Target, NADPH-dependent F420 reductase from Alphaproteobacteria (possibly one domain of it): MQLGTTTSAAEAIAALVSGAFVVKAFNTIFAQHYAGDLKLDGQPLQTFVAADDETARDTVKTLAAEAGFEPVDAGPLSTARQLEPLGFLNIQFGYVLGKGTEIAPRWQFSA
Starting binder, a minibinder: GLEEYDFFKNKGAIVFEYEDDERILILFPEDSNKPIIVVESYSNFSYELAEDLIDALRRLGYEVDGKSDAKILRDDDEGTVYVEVKGRRYRLN

Computed backbone of the complex, before any changes:
């Protein structure tokens, strides 16, 4: 069952450029975080990484981990349909509701 | 400045930005003959960004074939714009 939209910007780009792998990532990271240590309350910021090609997805996950993020595998590129609205929600909290830019979404997984 | 993306440039990435909310990173992994396009923005991409991205990849020598299968569709009554690729529509606005 699909929630939210039936398309995404990431999927549109993938449809236009078949000679490249397309990955959705970093869309929940306010720009101000890059000037710091990429942590919030001592925890690395999560970035959600979606792609259809598993190797491309792993490459971006590795890059994110090397940069200091906690990469979260978000599965296929179609998950961008949920990740893009999640980015909008992050903006809603930070700028519209006045929570500021020292925030980020974090998905808690049980052990 | 784009300080938030300088460390990607230090990893050999090309940062392609068209307006503040349309950002794309292009990575060139050493062990692959295909670039990785990282879509960072939350917004719909513009038609101009798509054409500029295709042109940049072709100038860098990568094979790109989106031109022949893509159509821009406009609904003037609703003010919506779509790209159609292989029978599927993607809303741009």
């Amino acid at each position: 069952m699909q929630l939210g939209t039936t398309t995404s910007a990431a999927e549109a780009i993938a449809a236009l450029v078949s000679g490249a792998f397309v990955v959705k990532a970093f869309n929940t990271i306010f720009a101000q975080h890059y000037a710091g240590d990429l942590k919030l309350d001592g925890q690395p910021l999560q970035t959600f990484v979606a792609a259809d090609d598993e190797t491309a997805r792993d490459t971006v996950k590795t890059l994110a981990a090397e940069a200091g993020f906690e990469p979260v595998d978000a599965g296929p590129l179609s998950t961008a349909r949920q990740l893009e609205p999640l980015g909008f929600l992050n903006i809603q909290f930070g700028y519209v509701l006045g929570k500021g830019t020292e925030i980020a979404p974090r998905w808690q997984f049980s052990a | 400045g784009l300080e938030e993306y300088d460390f990607f440039k230090n990893k050999g990435a090309i940062v392609f930005e068209y307006e503040d909310d349309e950002r794309i990173l292009i990575l060139f992994p050493e062990d692959s003959n295909k670039p990785i396009i990282v879509v960072e923005s939350y917004s719909n991409f513009s038609y101009e960004l798509a054409e500029d991205l295709i042109d940049a990849l072709r100038r860098l020598g990568y094979e790109v074939d989106g031109k022949s299968d893509a159509k821009i569709l406009r609904d003037d009554d609703e003010g919506t714009v779509y790209v159609e690729v292989k029978g599927r529509r993607y809303r741009l606005n």

Structures and binding outcomes alike are computed from models rather than measured, so every effect described here is a prediction.

## Mutant 1

The binder is changed by Phe45Tyr and Tyr90Phe. What follows for binding is, by prediction, no net effect. In the starting binder, Phe45 sits in a loop against the target's Ile13, and Tyr90, in strand 6, rests on the target's Thr7, Ala12 and Ala15. Neither replacement holds a lasting contact with the target. Elsewhere, binder Phe8 gains the target's Tyr34, but the contacts don't show why the losses cost so little. The starting binder remains the running best.

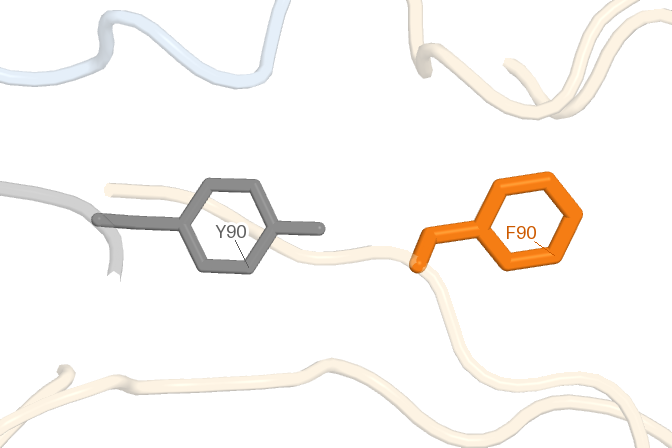
Close-up of Tyr90Phe, with the old binder laid onto the new pose; the old side chain is gray and the new one orange, and no target residue (these would be blue) is close enough to be drawn. The close-ups each come from a single predicted structure, whose polar contacts are dashed; the description keeps to bonds found in a majority of the models.

## Mutant 2

For binding to the target, Val39Ile, Val85Ile and Tyr90Ile together are predicted to be inconsequential. Val39, in strand 3, touches the target's Ala10, Ile13 and Lys24 while its backbone pairs with Val23 and Ala25. Ile39 keeps that pairing and exchanges Ala10 for Val22. Val85, in strand 5, gives up its contact with the target's Ala15, and position 90 again loses its contacts. Binder Glu4 also loses the target's Tyr34. Isoleucine is only slightly larger than valine and equally nonpolar, which may be why strand 3 accommodates it. None of the edits is carried forward.

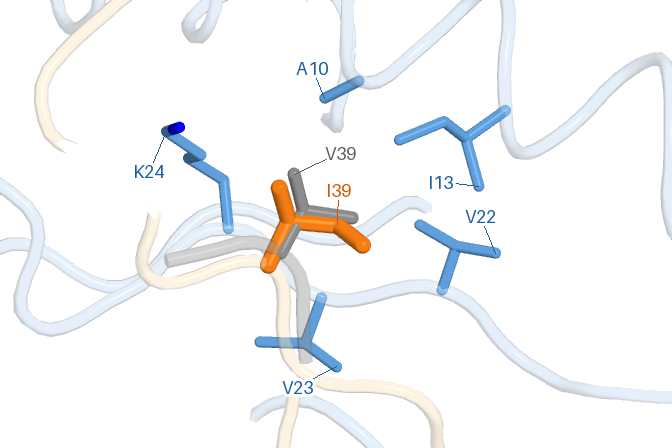
Close-up of Val39Ile, with the target's Ala10, Ile13, Val22, Val23 and Lys24.

## Mutant 3

After Ile37Val, Val38Ile, Asn44Gly and Phe45Ile, the predicted affinity for the target is higher. In strand 3, Ile37 touches the target's Val17 and Ala20; Val37 gives up those side-chain contacts but keeps its backbone hydrogen bonds with Phe21 and Val23. Next to it, Val38 lies on the target's Phe26, and the larger Ile38 reaches Val60 as well. In the following loop, Gly44 stays at the fringe of the interface, and Ile45 holds Ile13 as Phe45 did. The backbones of binder Glu63 and Asp65 gain hydrogen bonds with the target's Gly19 and Leu16. The extra nonpolar contact at 38 may help, but the four edits can't be separated. All four are carried into the new running best.

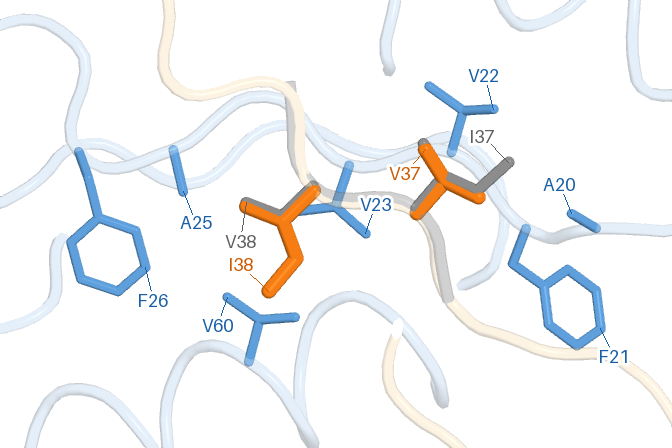
Close-up of Ile37Val and Val38Ile, with target residues including Ala20, Phe21, Val23, Phe26 and Val60.

## Mutant 4

Computed against the running best, Glu4Ser, Phe8Val, Leu27Ile and Ser43Ala come out flat for binding. In helix 1, Ser4 loses the target's Tyr34, and Val8 loses Phe26 and Leu63. Ile27, in strand 2, only grazes Leu63, where Leu27 sat firmly. The loop residue Ala43 forms a backbone hydrogen bond to the target's Lys24, and binder Leu92 gains Ile13. Against that, binder Lys11 loses its salt bridge with the target's Glu66. Gains and losses may offset each other, though the contacts alone don't settle it. The running best is unchanged.

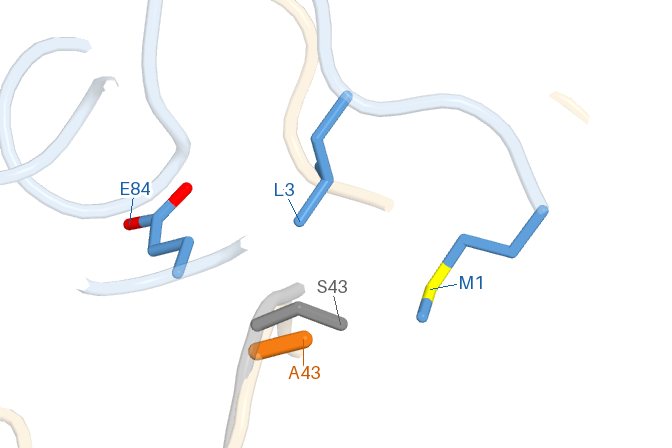
Close-up of Ser43Ala, with the target's Met1, Leu3 and Glu84.

## Mutant 5

Benchmarked against the running best, the variant with Pro35Val and Val37Met is predicted to rank far lower for binding. Val35, in the loop leading into strand 3, keeps both the contact with the target's Ala20 and the backbone pairing with Phe21. Met37 also keeps its backbone pairing and adds Val17, Ala20 and Val22. Yet neighbors slip: binder Leu27 loses Leu63, Lys34 loses Ala20, and Ile36 loses Val23. A likely reading is that the larger side chain at 37 costs more than its new contacts return, although Pro35Val may share the blame. Neither edit is kept.

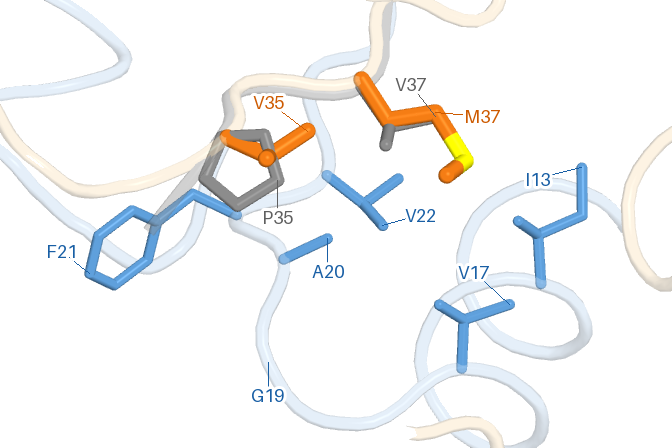
Close-up of Val37Met and Pro35Val, with target residues including Val17, Gly19, Ala20, Phe21 and Val22.

## Mutant 6

Ile26Leu, Glu40Ile and Leu53Met may render the binder, by prediction, more potent at binding the target than the running best. Position 26, in strand 2, has no lasting target contact before or after. Loop residue 40 lies on the target's Phe26 in both versions, but isoleucine replaces a charged side chain there with a nonpolar one, which plausibly suits an aromatic neighbor better. Met53, in helix 2, touches Ile13 more lightly than Leu53 did. Binder Ser43 gains a backbone hydrogen bond to Lys24 and contact with Phe88, while binder Glu63 and Asp65 lose their backbone bonds to the target. No single edit can take the credit; all three are carried forward.

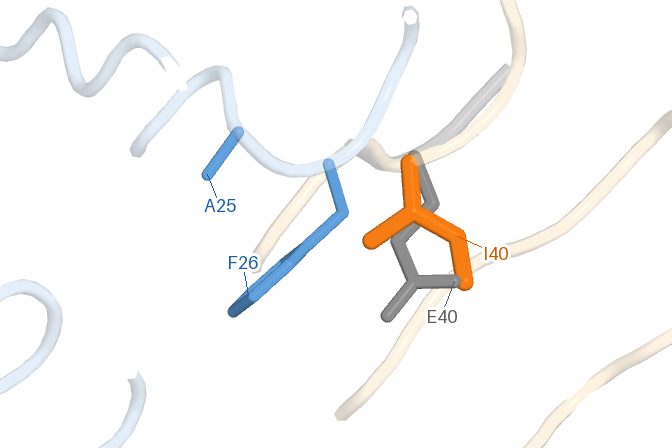
Close-up of Glu40Ile, with the target's Ala25 and Phe26.

## Mutant 7

The binder is changed by Phe8Met and Val39Leu. What follows for binding is a predicted impairment. In helix 1, Phe8 covers the target's Phe26, Tyr34 and Leu63, and Met8 holds none of them. In strand 3, Leu39 keeps its backbone pairing and gains Ala10 and Val22, but loses Lys24. The emptied patch around Phe8 is a possible cause, yet Val8 left a similar gap in mutant 4 without a net penalty, so the fault can't be assigned. The running best stands.

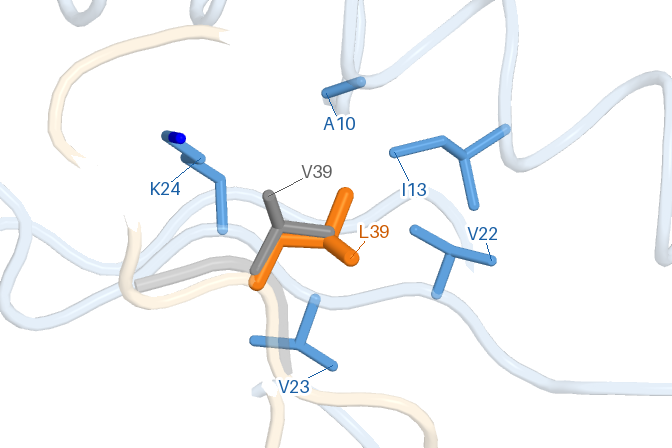
Close-up of Val39Leu, with the target's Ala10, Ile13, Val22, Val23 and Lys24.

## Mutant 8

For binding to the target, Ile40Leu and Arg91Met are predicted to be inconsequential. Leu40 lies on the target's Phe26 just as Ile40 does, which fits two nonpolar side chains of the same size. Arg91, in strand 6, only brushes Thr7, Ser8, Ala9 and Ala12, whereas Met91 settles on Gln2. Neither edit is adopted.

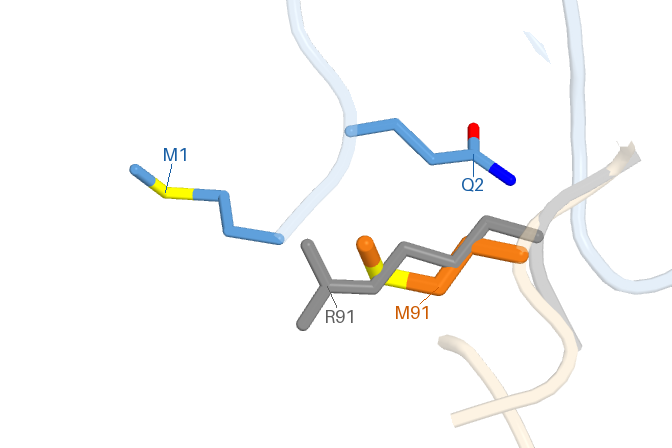
Close-up of Arg91Met, with the target's Met1 and Gln2.

## Mutant 9

After Arg91Glu and Leu92Val, the predicted affinity for the target is lower. Glu91 reverses the charge but still makes only light contact with Thr7, Ser8 and Ala9. In the loop after strand 6, Leu92 rests on the target's Ile13; the shorter Val92 merely skims Ala9 and Ala12. Binder Val64 loses its backbone hydrogen bonds with Ser18 and Gly19, and the side chain of binder Ser68 loses its bond to the backbone of Ala15. The shortened side chain at 92 may contribute, but the two edits are not isolated. Both are dropped.

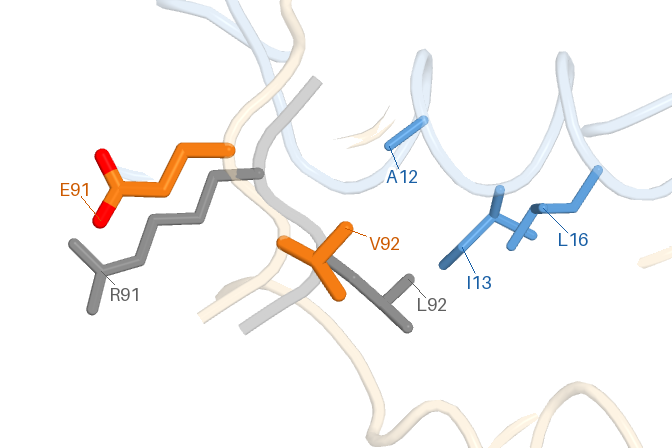
Close-up of Arg91Glu and Leu92Val, with the target's Ala12, Ile13 and Leu16.

## Mutant 10

Computed against the running best, Phe8Leu and Leu27Asp come out negative for binding. Leu8 keeps the target's Leu63 but loses Phe26 and Tyr34. In strand 2, Leu27 lies on that same Leu63, and Asp27 barely reaches it. A charged side chain is a poor partner for a nonpolar leucine, which probably hurts. Binder Phe7 picks up Phe26, while binder Ser43 loses both its backbone bond to Lys24 and its contact with Phe88. The running best is unchanged.

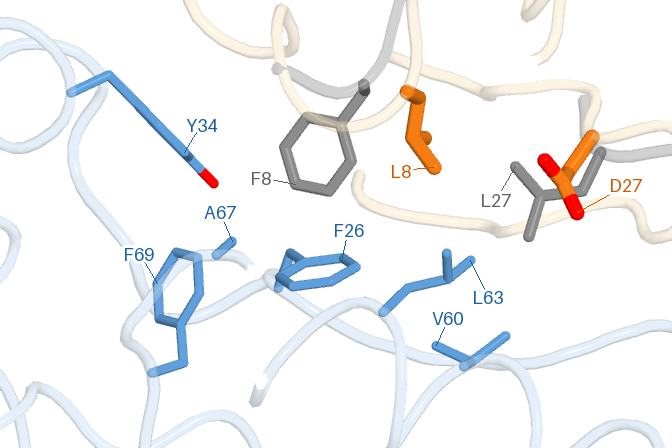
Close-up of Phe8Leu and Leu27Asp, with target residues including Phe26, Tyr34, Leu63 and Ala67.

## Mutant 11

Benchmarked against the running best, the variant with Lys11Leu, Lys67Val and Leu92Ala is predicted to rank lower for binding. In helix 1, Lys11 lies on the target's Leu63 and forms a salt bridge with Glu66. Leu11 keeps Leu63 and adds Ala67, but, being uncharged, can't replace the salt bridge. Loop residue 67 is peripheral in both versions. Ala92 is too small to keep Leu92's contact with Ile13. Backbone hydrogen bonds from binder Tyr42, Ser43 and Val64 also disappear. The edits are not carried forward.

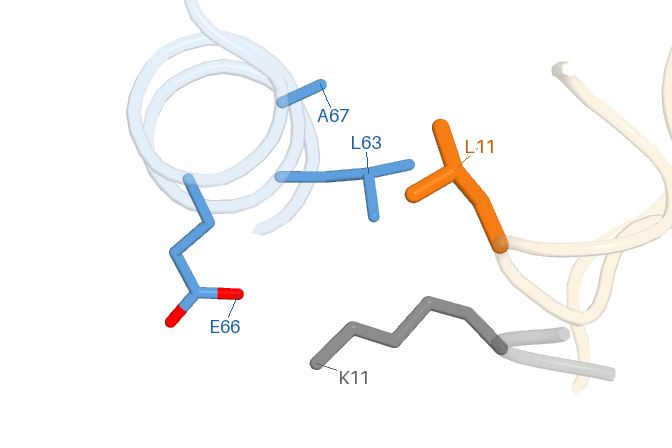
Close-up of Lys11Leu, with the target's Leu63, Glu66 and Ala67.

## Mutant 12

Phe7Ile, Val37Leu, Ser43Pro and Arg88Lys may render the binder, by prediction, far less potent at binding the target than the running best. In helix 1, Ile7 keeps Ala67 and gains Tyr34 but gives up Leu63 and Glu66. Leu37 adds Val17 to its intact backbone pairing. Pro43 loses the backbone bond to Lys24 and the contact with Phe88. In strand 6, Arg88's side chain bonds to the backbone of the target's Thr6, and Lys88 does not, despite keeping the positive charge. Extra bulk at 37 again accompanies a large drop, but here the losses are spread across the edits. None is kept.

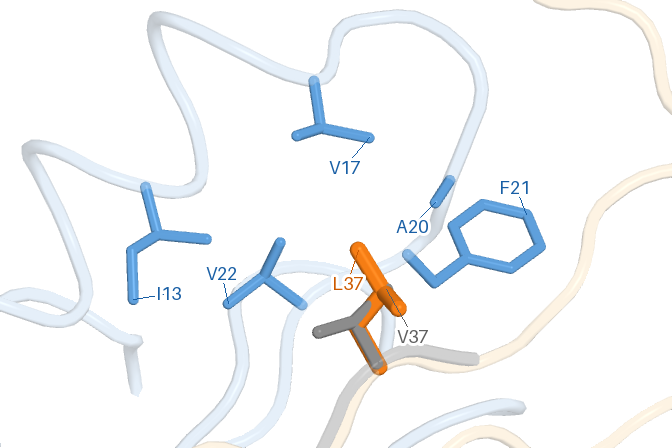
Close-up of Val37Leu, with the target's Ile13, Val17, Ala20, Phe21 and Val22.

## Mutant 13

The binder is changed by Ile45Ala, Ile54Ala, Val64Met and Leu92Gln. What follows for binding is a predicted impairment. Ala45 only grazes Ile13, and Ala54, in helix 2, has just a light touch on Val17, where isoleucine sat firmly. Loop residue Met64 reaches Ala20 but loses its backbone bonds with Ser18 and Gly19. Gln92 no longer holds Ile13. Smaller or more polar side chains probably cover this nonpolar surface less well, though the four edits can't be ranked. The running best stands.

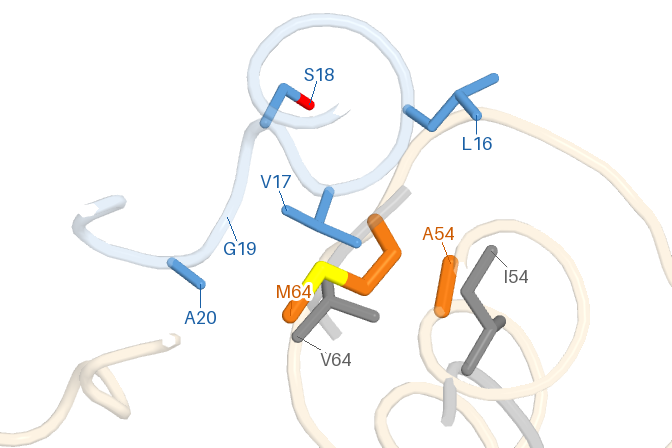
Close-up of Val64Met and Ile54Ala, with the target's Leu16, Val17, Ser18, Gly19 and Ala20.

## Mutant 14

For binding to the target, Val37Tyr and Met53Leu are together predicted to be strongly harmful. Tyr37 keeps its backbone pairing with Phe21 and Val23 and adds Val17, Ala20 and Val22. Leu53 loses the faint contacts Met53 had with Ile13 and Val17. Around them, binder Lys34 loses Ala20, Ser43 its backbone bond to Lys24, and Ile54 its hold on Val17. As with Met37, the bulk of the new side chain may disturb its surroundings. Both edits are discarded.

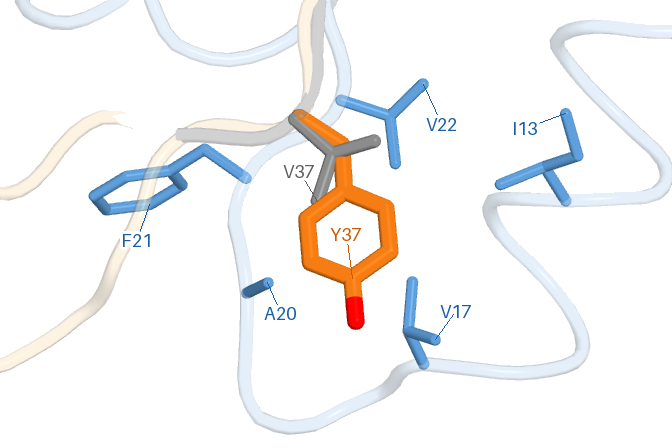
Close-up of Val37Tyr, with the target's Ile13, Val17, Ala20, Phe21 and Val22.

## Mutant 15

After Lys11Asn, Ile36Leu and Arg91Ile, the predicted affinity for the target is lower. Asn11 is uncharged, so the salt bridge with Glu66 is gone, and it only brushes Leu63. In strand 3, Ile36 nestles among the target's Phe21, Val23, Ala56 and Thr59, while Leu36 retains Phe21 alone. Ile91 remains peripheral. The losses at 11 and 36 are both plausible causes, and nothing separates them. The running best is unchanged.

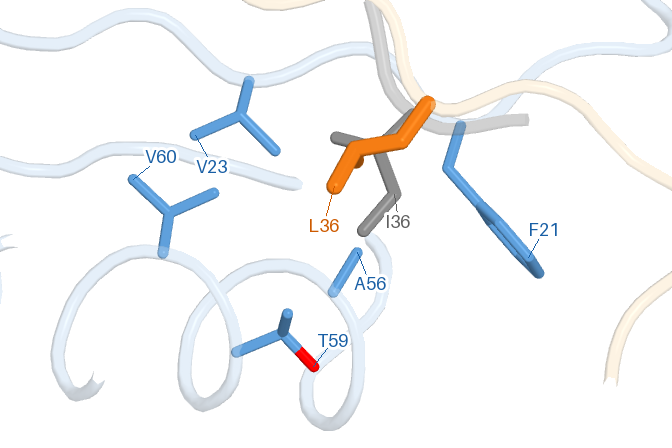
Close-up of Ile36Leu, with the target's Phe21, Val23, Ala56, Thr59 and Val60.

## Mutant 16

Computed against the running best, Glu4Ser, Lys34Arg, Pro35Tyr and Met53Phe come out negative for binding. Ser4 stays near Tyr34 and adds Ala31. In the loop before strand 3, Arg34 forms a side-chain hydrogen bond to the backbone of Gly19 but loses Ala20. Tyr35 keeps Pro35's contacts, and Phe53 touches the target as lightly as Met53. Nearby, binder Ile36 loses Val23 and Ile54 loses Val17. The edited positions largely hold their contacts, so these don't explain the decline. No edit is adopted.

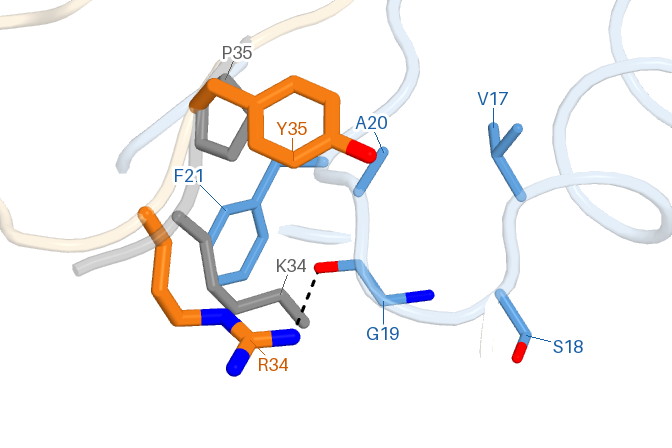
Close-up of Lys34Arg and Pro35Tyr, with the target's Val17, Ser18, Gly19, Ala20 and Phe21.

## Mutant 17

Benchmarked against the running best, the variant with Ser68Gly and Tyr90Met is predicted to rank higher for binding. Ser68, in a loop, bonds through its side chain to the backbone of Ala15; glycine has no side chain to do so. Met90 keeps Tyr90's contacts with the target's Thr7, Glu11 and Ala12, and the side chain of binder Asp65 gains a hydrogen bond to Ser18. A flexible, nonpolar methionine seems to suit this spot, but the contacts don't fully explain the gain or divide it between the edits. Both are carried into the new running best.

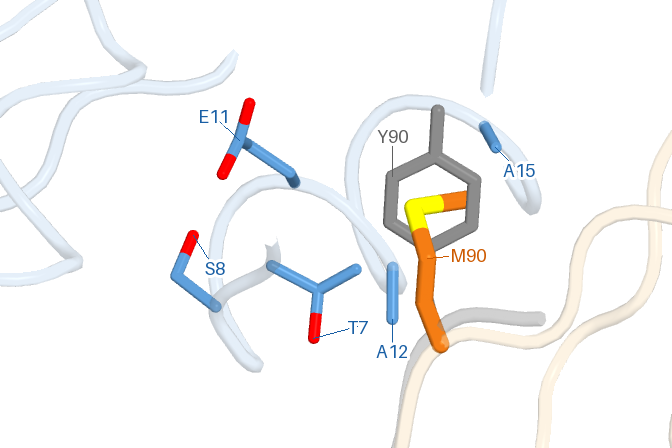
Close-up of Tyr90Met, with the target's Thr7, Ser8, Glu11, Ala12 and Ala15.

## Mutant 18

Lys34Leu, Val37Ile, Ser43Glu and Ala70Leu may render the binder, by prediction, far less potent at binding the target than the running best. Leu34 keeps Gly19 and Phe21 but loses Ala20 along with the positive charge. Ile37 adds Val17, Ala20 and Val22 to its backbone pairing. Glu43 keeps the backbone bond to Lys24 but loses Glu84, whose like charge would repel it. Leu70, in a loop, loses slight contacts with Ala15 and Leu16. Binder Val64 and Asp65 also lose their hydrogen bonds to the target. The damage can't be pinned on one edit, and none is kept.

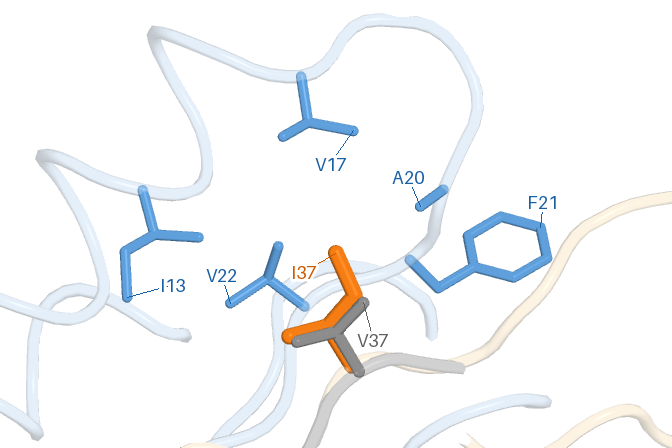
Close-up of Val37Ile, with the target's Ile13, Val17, Ala20, Phe21 and Val22.

## The best design

The overall best is mutant 17, predicted to bind far better than the starting binder. It combines Ile26Leu, Ile37Val, Val38Ile, Glu40Ile, Asn44Gly, Phe45Ile, Leu53Met, Ser68Gly and Tyr90Met.

Final binder: GLEEYDFFKNKGAIVFEYEDDERILLLFPEDSNKPIVIVISYSGISYELAEDMIDALRRLGYEVDGKGDAKILRDDDEGTVYVEVKGRRMRLN

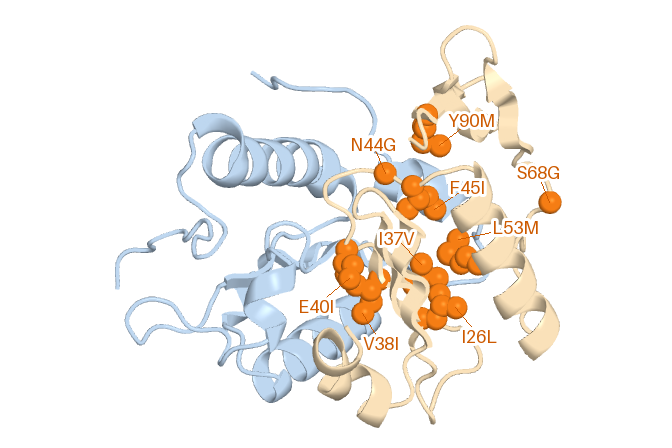
The whole final complex, with the target pale blue, the binder pale orange, and the side chains that differ from the start shown as orange spheres.

## What this target wants from a binder

The predictions favor a binder whose strand 3 pairs, backbone to backbone, with the target's Phe21 to Ala25 stretch. Within that strand, they favor valine at 37: methionine, leucine, tyrosine and isoleucine all gain contacts there, yet each comes with a large predicted drop, always alongside other edits. Isoleucine suits 36 and 38, and a nonpolar side chain suits 40, beside Phe26. At 39, valine or isoleucine serves; leucine appears only in a weaker pair.

Around the target's Ile13, nonpolar side chains of reasonable size are favored: isoleucine at 45 and leucine at 92. Every replacement tried at 92 accompanies a decline, though never alone. Methionine is the best-supported choice at 90.

On helix 1, Lys11 can pair with Glu66 while lying on Leu63, and both uncharged replacements accompany weaker predictions. Phe8 covers Phe26 and Leu63, but the evidence for needing it is mixed. Leucine at 27 is a sound default, with isoleucine tolerated in one combination and aspartate best avoided.

The main cautions are added bulk at 37, charge facing nonpolar patches, and trimming the side chains that meet Ile13 and Val17. More contacts do not guarantee a better prediction, and a lost hydrogen bond, as at 68, need not spoil one.